The target was a helix-turn-helix domain-containing protein from the Terrabacteria group, and the chain used here may be just one domain of it. Proteins of this fold commonly bind DNA. The binder was a nanobody of 125 residues. Every structure and every binding outcome below was computed; nothing was measured.

Target sequence: MSTTMNPEKRRAELAHFLRNRRSRLAPTQVGLPEAGRRRTPGLRREEVATLANVSVTWYTWLEQGRDIKVSVPVLEGIGRCIIVP

Starting nanobody: QVQLVESGGGSVQAGGSLRLSCAASGSISSITTMGWFRQAPGKEREGVAALLTRIGFPYYADSVKGRFTVSLDNAKNTVYLQMNSLKPEDTALYYCAASRELPEYILNEEEYDYWGQGTQVTVSA

Structure prediction before any mutation:
């Protein structure tokens, strides 16, 4: 029996990873200033979207596991943001 | 045009480990995903693991989850498959594959554009 992964699970696993990674990154780790008091330690979706050069709506859809098109440049932008050197 | 070259195959006893490598060259800037597939004698080729190379996020078949780890060395454009706790049923010809577009079915071979020639892994009891 093949061990295939359906598209909904594929999208959900990526969405979960991105949300978890974003919640564990400090702003200074991605080149953002530690401005003012933050109520939670992670990055906000709008911060990731800005750094990756995508709309907040599009990024939110990605983290919701929606069926959206994901191109190489977008994946690269997200990777630079969430995979700190 | 992308070329993929696998290496690292061999024979080990059950419980052992092997690390497979897949070196990518050519037009690799257009690749979103690299995957590992395997084909045991008399069986259909099946997906084992995949990696979204730009994000570094892996997917695994249930049969290898927890035992196999896929990773990327960006400097060498090389994807690895670390195989631990090997079992005789892991015996197969292992292939590296790459896709330009993000696959809908990430472990389905039909979604992948480029293929290596394969490297043999044999696990004896």
């Amino acid at each position: 029996m093949s061990t295939t992964m359906n598209p909904e699970k594929r999208r959900a696993e990526l969405a979960h990873f991105l949300r978890n990674r974003r919640s564990r990154l400090a702003p200074t780790q991605v080149g953002l200033p530690e401005a003012g008091r933050r109520r939670t330690p992670g990055l906000r979706r709008e911060e990731v979207a800005t750094l990756a050069n995508v709309s907040v709506t599009w990024y939110t859809w990605l983290e919701q596991g929606r069926d959206i098109k994901v191109s190489v440049p977008v994946l690269e932008g997200i990777g630079r943001c969430i995979i700190v050197p | 045009q992308v070329q993929l070259v696998e290496s690292g195959g061999g024979s080990v006893q059950a419980g052992g480990s092997l690390r497979l490598s897949c070196a990518a060259s050519g037009s690799i800037s257009s690749i979103t995903t690299m995957g590992w597939f395997r084909q045991a004698p008399g069986k259909e080729r099946e997906g084992v693991a995949a990696l979204l190379t730009r994000i570094g996020f892996p997917y695994y078949a249930d049969s290898v989850k927890g035992r196999f780890t896929v990773s990327l060395d960006n400097a060498k454009n090389t994807v690895y498959l670390q195989m631990n706790s090997l079992k005789p049923e892991d015996t197969a010809l292992y292939y590296c594959a790459a896709s330009r577009e993000l696959p809908e079915y990430i472990l389905n071979e039909e979604e992948y554009d480029y293929w290596g020639q394969g490297t043999q892994v044999t696990v004896s009891a």

The site on the target combined helix and loop surface. Leu14, Phe17, Val72 and Leu75 gave it a greasy face, Arg10, Glu13 and Glu76 supplied charge, and Met5 and Pro7 lay toward the N-terminus. In the starting model, CDR2 of the nanobody covered much of the greasy face, while CDR3 ran along Met5, Pro7 and Arg10. That nanobody was the first working design.

Step 1 combined two CDR3 mutations, L107F and E110K. The binder's Leu107 had only grazed the target's Thr3 and Met5, and Glu110 had no lasting contact. Binding was evaluated for the pair, which was predicted to help, so both were carried forward. Phe107 now packed against Met5, probably because its larger ring offered more surface. Lys110 still touched nothing, and the two effects were not separated.

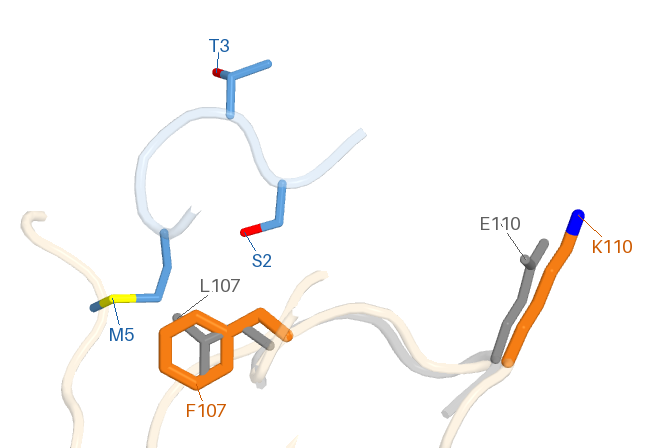
Close-up of L107F and E110K near target residues Ser2, Thr3 and Met5, with the old side chains gray, the new ones orange and the target blue. Here and below, any dashes link polar atoms that lie close in one sampled model; the text follows the consensus of the predictions, so the two can differ.

Step 2 paired F57V in CDR2 with E101M in CDR3. Phe57 had packed on Glu13, Leu14 and Phe17 of the target; Glu101 had formed a salt bridge with Lys69. Against the target, the variant was predicted to perform far worse than the working design, which stayed unchanged. Val57 kept Leu14 and Phe17 but lost Glu13, and Met101 held no steady contact. A smaller side chain and a missing charge may both have contributed.

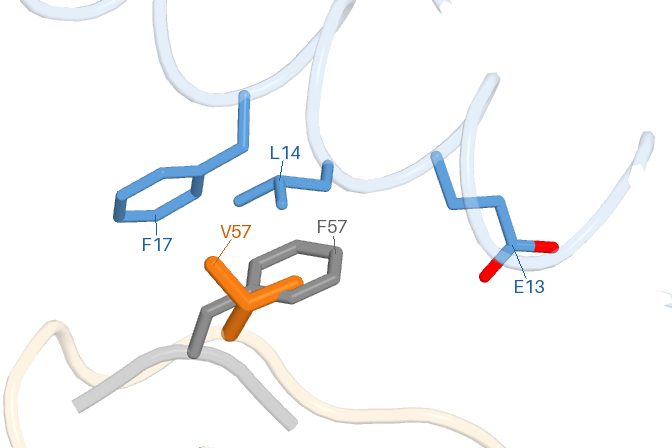
Close-up of F57V beside target residues Glu13, Leu14 and Phe17.

Step 3 joined R54K in CDR2 to E104D in CDR3. Arg54 had packed on Leu75 and Glu76, with a salt bridge to Glu76. Glu104 had bridged Arg10 and Arg11 while sitting uncomfortably near Asp67, a like charge. The new interface was predicted to be better than that of the working design, and both mutations were kept. Lys54 preserved all of arginine's listed contacts. Asp104 packed on Pro7 and bridged Arg10 alone, still near Asp67. The contacts did not show which change mattered.

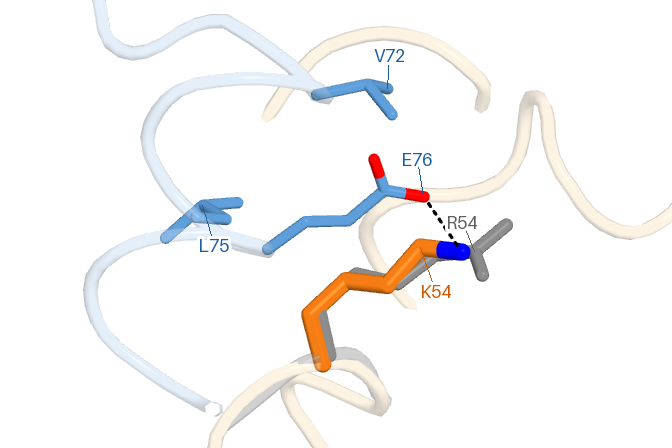
Close-up of R54K near target residues Val72, Leu75 and Glu76.

Step 4 tried S30L in CDR1 with L102D in CDR3. Ser30 had brushed Val72, whereas Leu102 had packed on Arg10 and Val70. The variant's affinity was predicted to sink far below that of the working design, so neither mutation was retained. The model gave no dependable placement from which to read new contacts. Asp102 put a charge where a greasy side chain had met Val70, a plausible part of the loss.

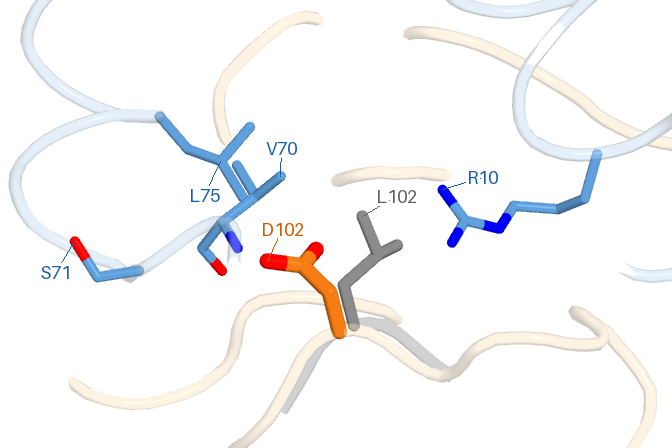
L102D laid onto the earlier design's pose, with target residues Arg10, Val70, Ser71 and Leu75.

Step 5 brought two glutamines into CDR2, K54Q and Y59Q. Lys54 had carried the salt bridge to Glu76 and packed on Leu75. Tyr59 had packed on Met5, Arg10 and Glu13, its side chain also hydrogen-bonding to the backbone of Arg10. Regarding the target, the variant was predicted to be a far worse binder, and the working design stood. Its pose was too uncertain to interpret. Gln54 lacks the charge to pair with Glu76, and Gln59 lacks an aromatic ring; either could have hurt.

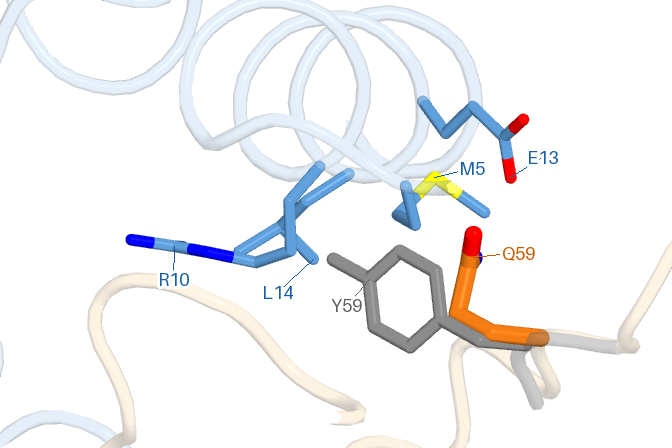
Y59Q laid onto the earlier design's pose, with target residues Met5, Arg10, Glu13 and Leu14.

Step 6 combined I31F in CDR1 with Y105R in CDR3. Ile31 had made slight contact with Val72, and Tyr105 had packed on Asn6 and Pro7. With both installed, the binder was expected to prove inferior, and the working design was kept. Phe31 still only skimmed Val72. Arg105 held Pro7 but not Asn6, and the salt bridge between the binder's Glu101 and the target's Lys69 disappeared. Replacing an aromatic ring with a charged chain may have weakened this edge.

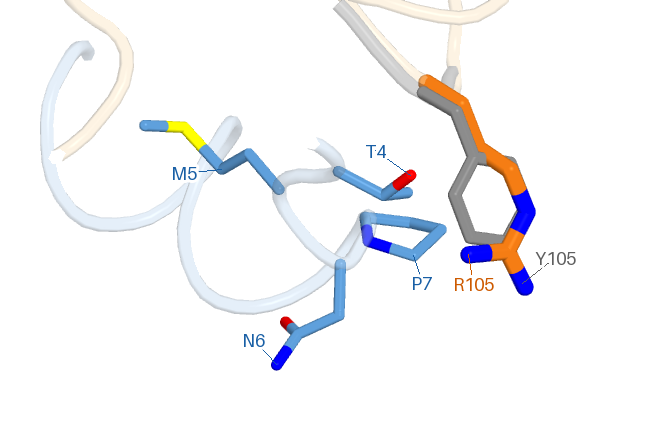
Close-up of Y105R near target residues Thr4, Met5, Asn6 and Pro7.

Step 7 changed neighbors in CDR3, D104G and Y105W. Asp104 had packed on Pro7 and bridged Arg10, and Tyr105 had covered Asn6 and Pro7. Binding was evaluated for the pair, which was predicted neither to help nor to hurt, so the working design remained. Gly104 retained only faint contact with Pro7 and Arg10, while Trp105 reached Met5 as well as Asn6 and Pro7. The larger aromatic surface may have offset the lost charge.

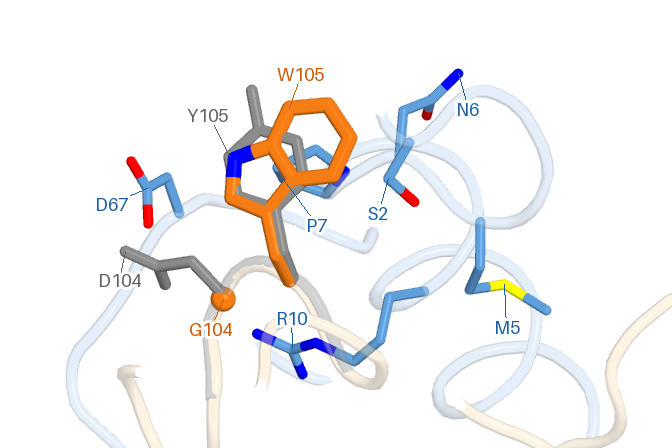
Close-up of D104G and Y105W near target residues Ser2, Met5, Asn6, Pro7, Arg10 and Asp67.

Step 8 set L52I in CDR2 alongside R100K in CDR3. Leu52 had packed on Leu14; Arg100 had made only passing contact with Val72. Against the target, the variant was predicted to perform on par with the working design, which was left as it was. Ile52 touched Leu75 as well as Leu14, and Lys100 behaved like the arginine. Both swaps kept the character of the original side chain, which fits the small effect.

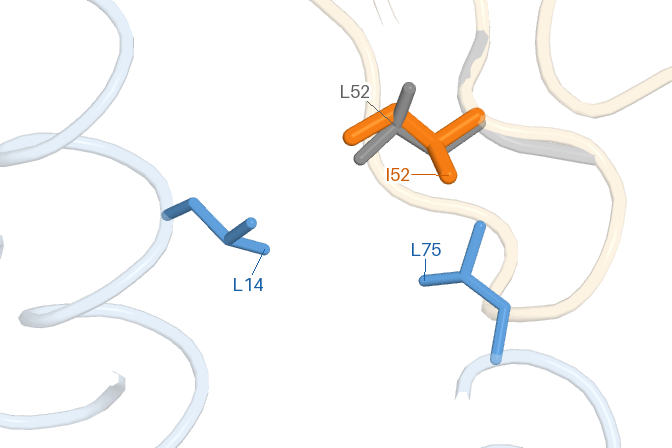
Close-up of L52I near target residues Leu14 and Leu75.

Step 9 made two conservative-looking CDR2 mutations, I55L and Y59F. Ile55 had packed on Leu75, Ile78 and Ile82. Tyr59 had its ring contacts and its hydrogen bond to the backbone of Arg10. The variant's interface was predicted to be far worse than that of the working design, and neither mutation was adopted. Leu55 no longer packed on Ile82. Phe59 kept the ring contacts but, without a hydroxyl, lost the hydrogen bond. Either loss may have counted.

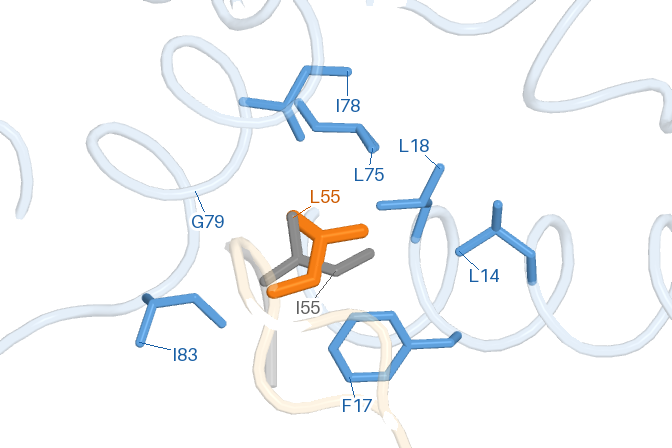
Close-up of I55L near target residues Leu14, Phe17, Leu18, Leu75, Ile78, Gly79 and Ile83.

Step 10 altered CDR3 with R100T and P103L. Arg100 had barely met Val72, and the backbone of Pro103 had hydrogen-bonded to Arg10. The variant's affinity was predicted to drop far below that of the working design, which was retained. Thr100 still grazed Val72, and Leu103 kept the backbone hydrogen bond. Elsewhere, Asp62 gained a salt bridge with Lys9, but Ile55 lost Ile78, Tyr105 lost Asn6 and Glu101 lost Lys69. Why these two mutations disturbed distant contacts was not clear.

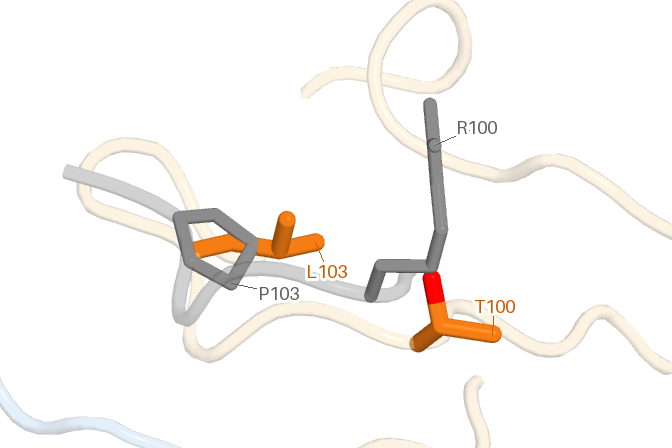
Close-up of R100T and P103L, with no target residue close enough to be drawn.

Step 11 introduced positive charge through L102K and P103R. In the working design, Leu102 packed on Arg10 and Val70, and Pro103 made its backbone hydrogen bond to Arg10. Regarding the target, the variant was predicted to be a much worse binder, and the working design did not change. No reliable pose emerged. Two new positive charges close to Arg10 would be expected to repel it.

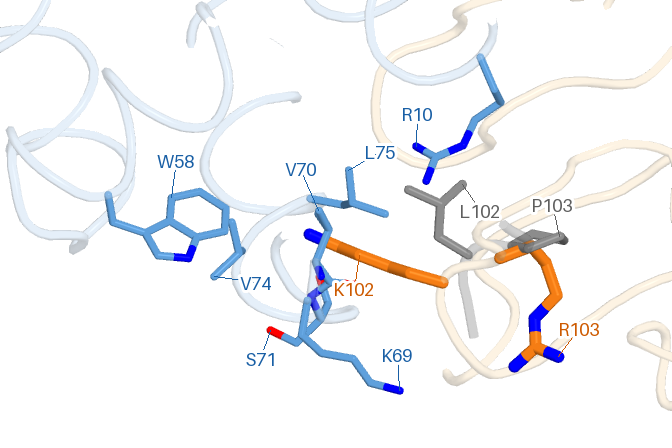
L102K and P103R laid onto the earlier design's pose, with target residues Arg10, Trp58, Lys69, Val70, Ser71, Val74 and Leu75.

Step 12 paired I55S in CDR2 with Y105H in CDR3. Ile55 had filled the patch of Leu75, Ile78 and Ile82, and Tyr105 had rested on Asn6 and Pro7. With these installed, the binder was expected to prove far inferior, so both were dropped. The contacts of the variant could not be modelled with confidence. Serine is small and polar, a poor match for that greasy patch, though the histidine may also have contributed.

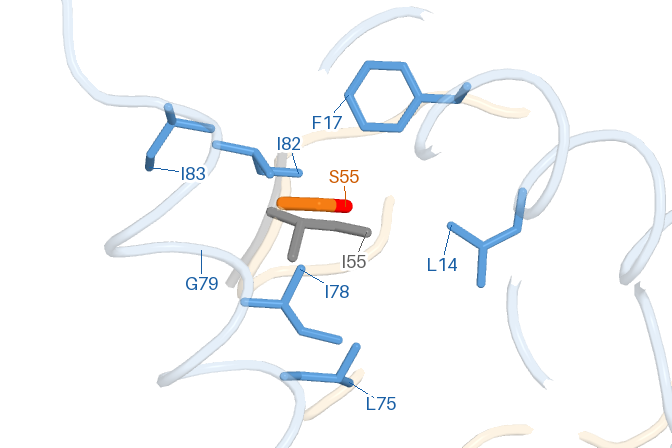
I55S laid onto the earlier design's pose, with target residues Leu14, Phe17, Leu75, Ile78, Gly79, Ile82 and Ile83.

Step 13 tested G56L and P58A in CDR2. Neither Gly56 nor Pro58 had a steady contact with the target. Binding was evaluated for the pair, which was predicted to help, and both mutations entered the working design. Leu56 now packed on Ile83, a greasy contact that glycine could not supply. Ala58 remained without contact, so its share in the gain was unknown.

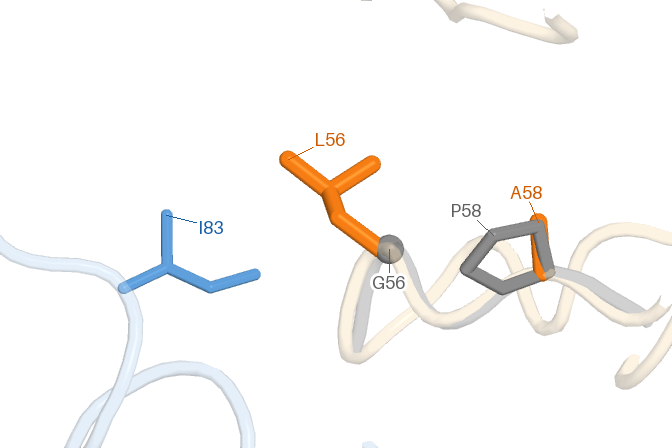
Close-up of G56L and P58A near target residue Ile83.

Step 14 combined F57N in CDR2 with N108W in CDR3. Phe57 had packed on Glu13, Leu14 and Phe17, while Asn108 had only brushed Met1. Against the target, the variant was predicted to perform far worse than the working design, which stayed in place. Its modelled pose was not trustworthy. Asn57 would be too small and polar to replace the phenylalanine well, but the effect of Trp108 was not isolated.

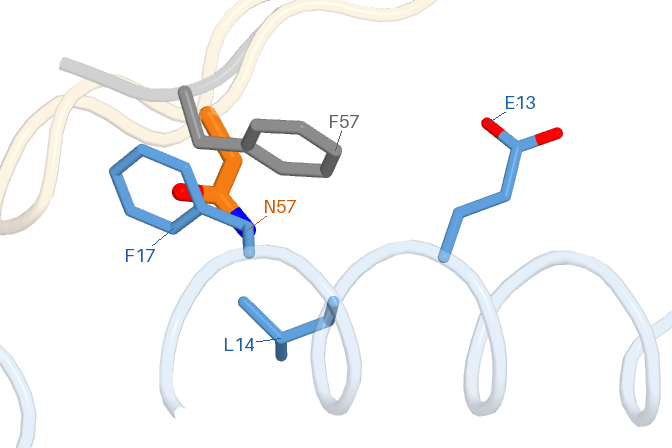
F57N laid onto the earlier design's pose, with target residues Glu13, Leu14 and Phe17.

Step 15 changed adjacent CDR3 residues, F107Y and N108H. Phe107 had packed on Met5, and Asn108 had lightly touched Met1. The variant's interface was predicted to be equal to that of the working design, which was not replaced. Tyr107 packed on Thr3 and Met5, while His108 lost its light contact. Tyr105 also let go of Asn6, and Ile106 of Arg10. Keeping an aromatic ring at 107 may explain why so little changed overall.

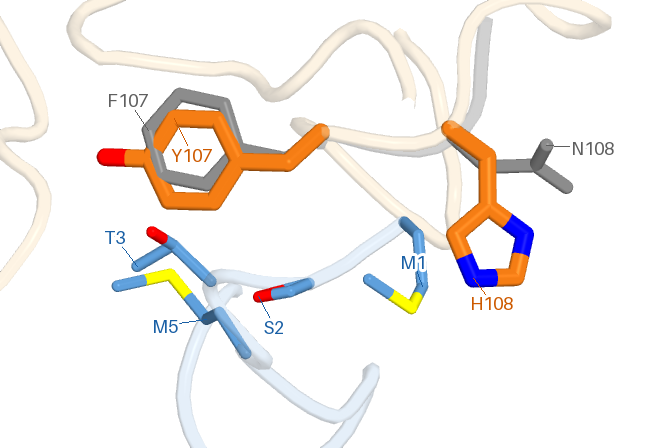
Close-up of F107Y and N108H near target residues Met1, Ser2, Thr3 and Met5.

Step 16 put L52H and I55L together in CDR2. Leu52 had packed on Leu14, and Ile55 now sat on Phe17, Leu75 and Ile78. The variant's affinity was predicted to fall far below that of the working design, and both mutations were set aside. The pose was again unreliable. His52 brought polarity to a greasy contact, a likely contributor, though I55L came with it.

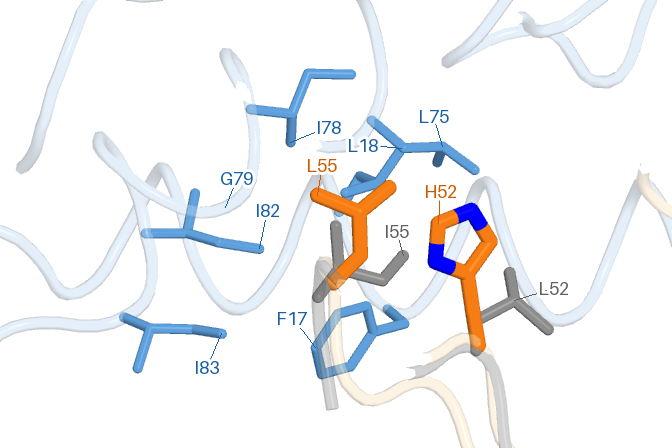
L52H and I55L laid onto the earlier design's pose, with target residues Phe17, Leu18, Leu75, Ile78, Gly79, Ile82 and Ile83.

Step 17 joined S29R in CDR1 to F107Y in CDR3. Ser29 had lightly touched Val72 and Glu76, and Phe107 had packed on Met5. Regarding the target, the variant was predicted to be as good a binder as the working design, which was kept. Arg29 made the same light contacts, and Tyr107 still packed on Met5. With the contacts preserved, a level result was unsurprising.

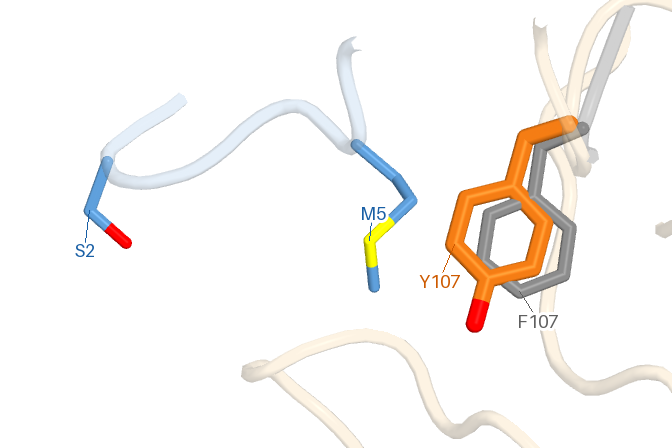
Close-up of F107Y near target residues Ser2 and Met5.

Step 18 paired L52I in CDR2 with N108D in CDR3. Leu52 had packed on Leu14, and Asn108 had skimmed Met1. With both installed, the binder was expected to prove equivalent, so the working design stood. Ile52 packed on Leu14 and Leu75, while Asp108 had no steady contact. The greasy contact at 52 survived, and little seemed to depend on 108.

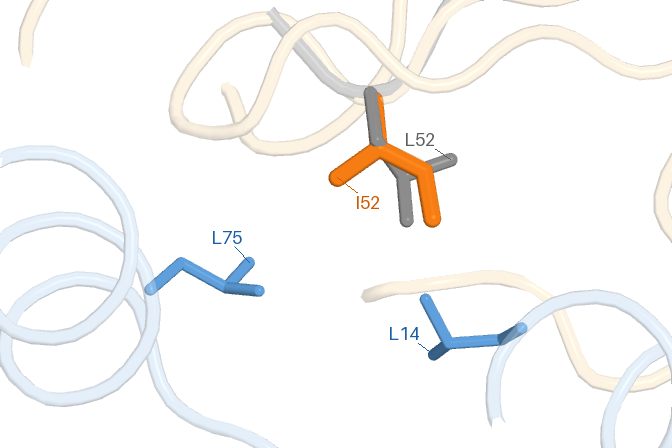
Close-up of L52I near target residues Leu14 and Leu75.

The best design overall was therefore the one reached at step 13, carrying L107F, E110K, R54K, E104D, G56L and P58A. It was predicted to bind far better than the starting nanobody, and its modelled interface was confident.

Final nanobody: QVQLVESGGGSVQAGGSLRLSCAASGSISSITTMGWFRQAPGKEREGVAALLTKILFAYYADSVKGRFTVSLDNAKNTVYLQMNSLKPEDTALYYCAASRELPDYIFNEKEYDYWGQGTQVTVSA

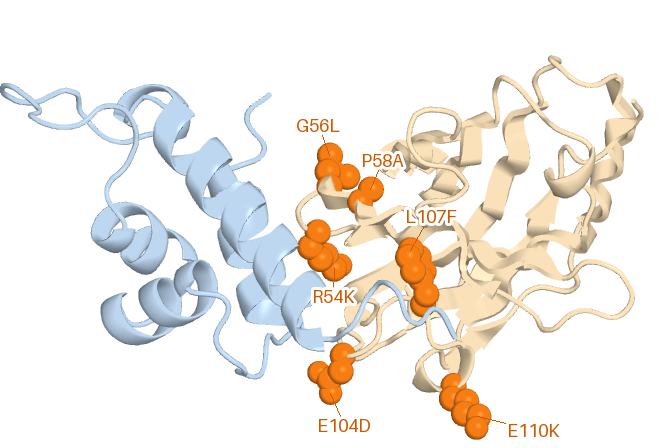
The whole final complex, with the target pale blue, the binder pale orange and the side chains that differ from the start shown as orange spheres.

Taken together, the predictions favored a binder that filled the target's greasy face with well-fitted CDR2 side chains. Position 52 called for leucine or isoleucine against Leu14, and position 57 for phenylalanine across Glu13, Leu14 and Phe17. Isoleucine was the safest choice at 55: leucine and serine there appeared only in steps with large predicted losses, though always beside another mutation. Leu56 added contact with Ile83.

Around that core, position 54 wanted a positive charge facing Glu76, and position 59 wanted tyrosine, for both its ring and its hydrogen bond to Arg10's backbone. In CDR3, the predictions favored a greasy residue at 102, proline at 103, and an aromatic ring at 105 (tyrosine or tryptophan) and at 107 (phenylalanine or tyrosine). Glu101 was worth keeping for Lys69, since its salt bridge was missing in three variants predicted to be weaker. Asp104 bridged Arg10, but the level result with Gly104 and Trp105 together left its importance in doubt.

The changes to avoid were polar or charged side chains at 52, 55 and 102, loss of charge at 54, and loss of the ring at 57 or 59. Because mutations came in pairs, these remain leanings rather than proven rules. Position 108 tolerated histidine and aspartate, and positions 29 and 100 accepted arginine and lysine respectively, so the edges of the interface looked more forgiving than its center.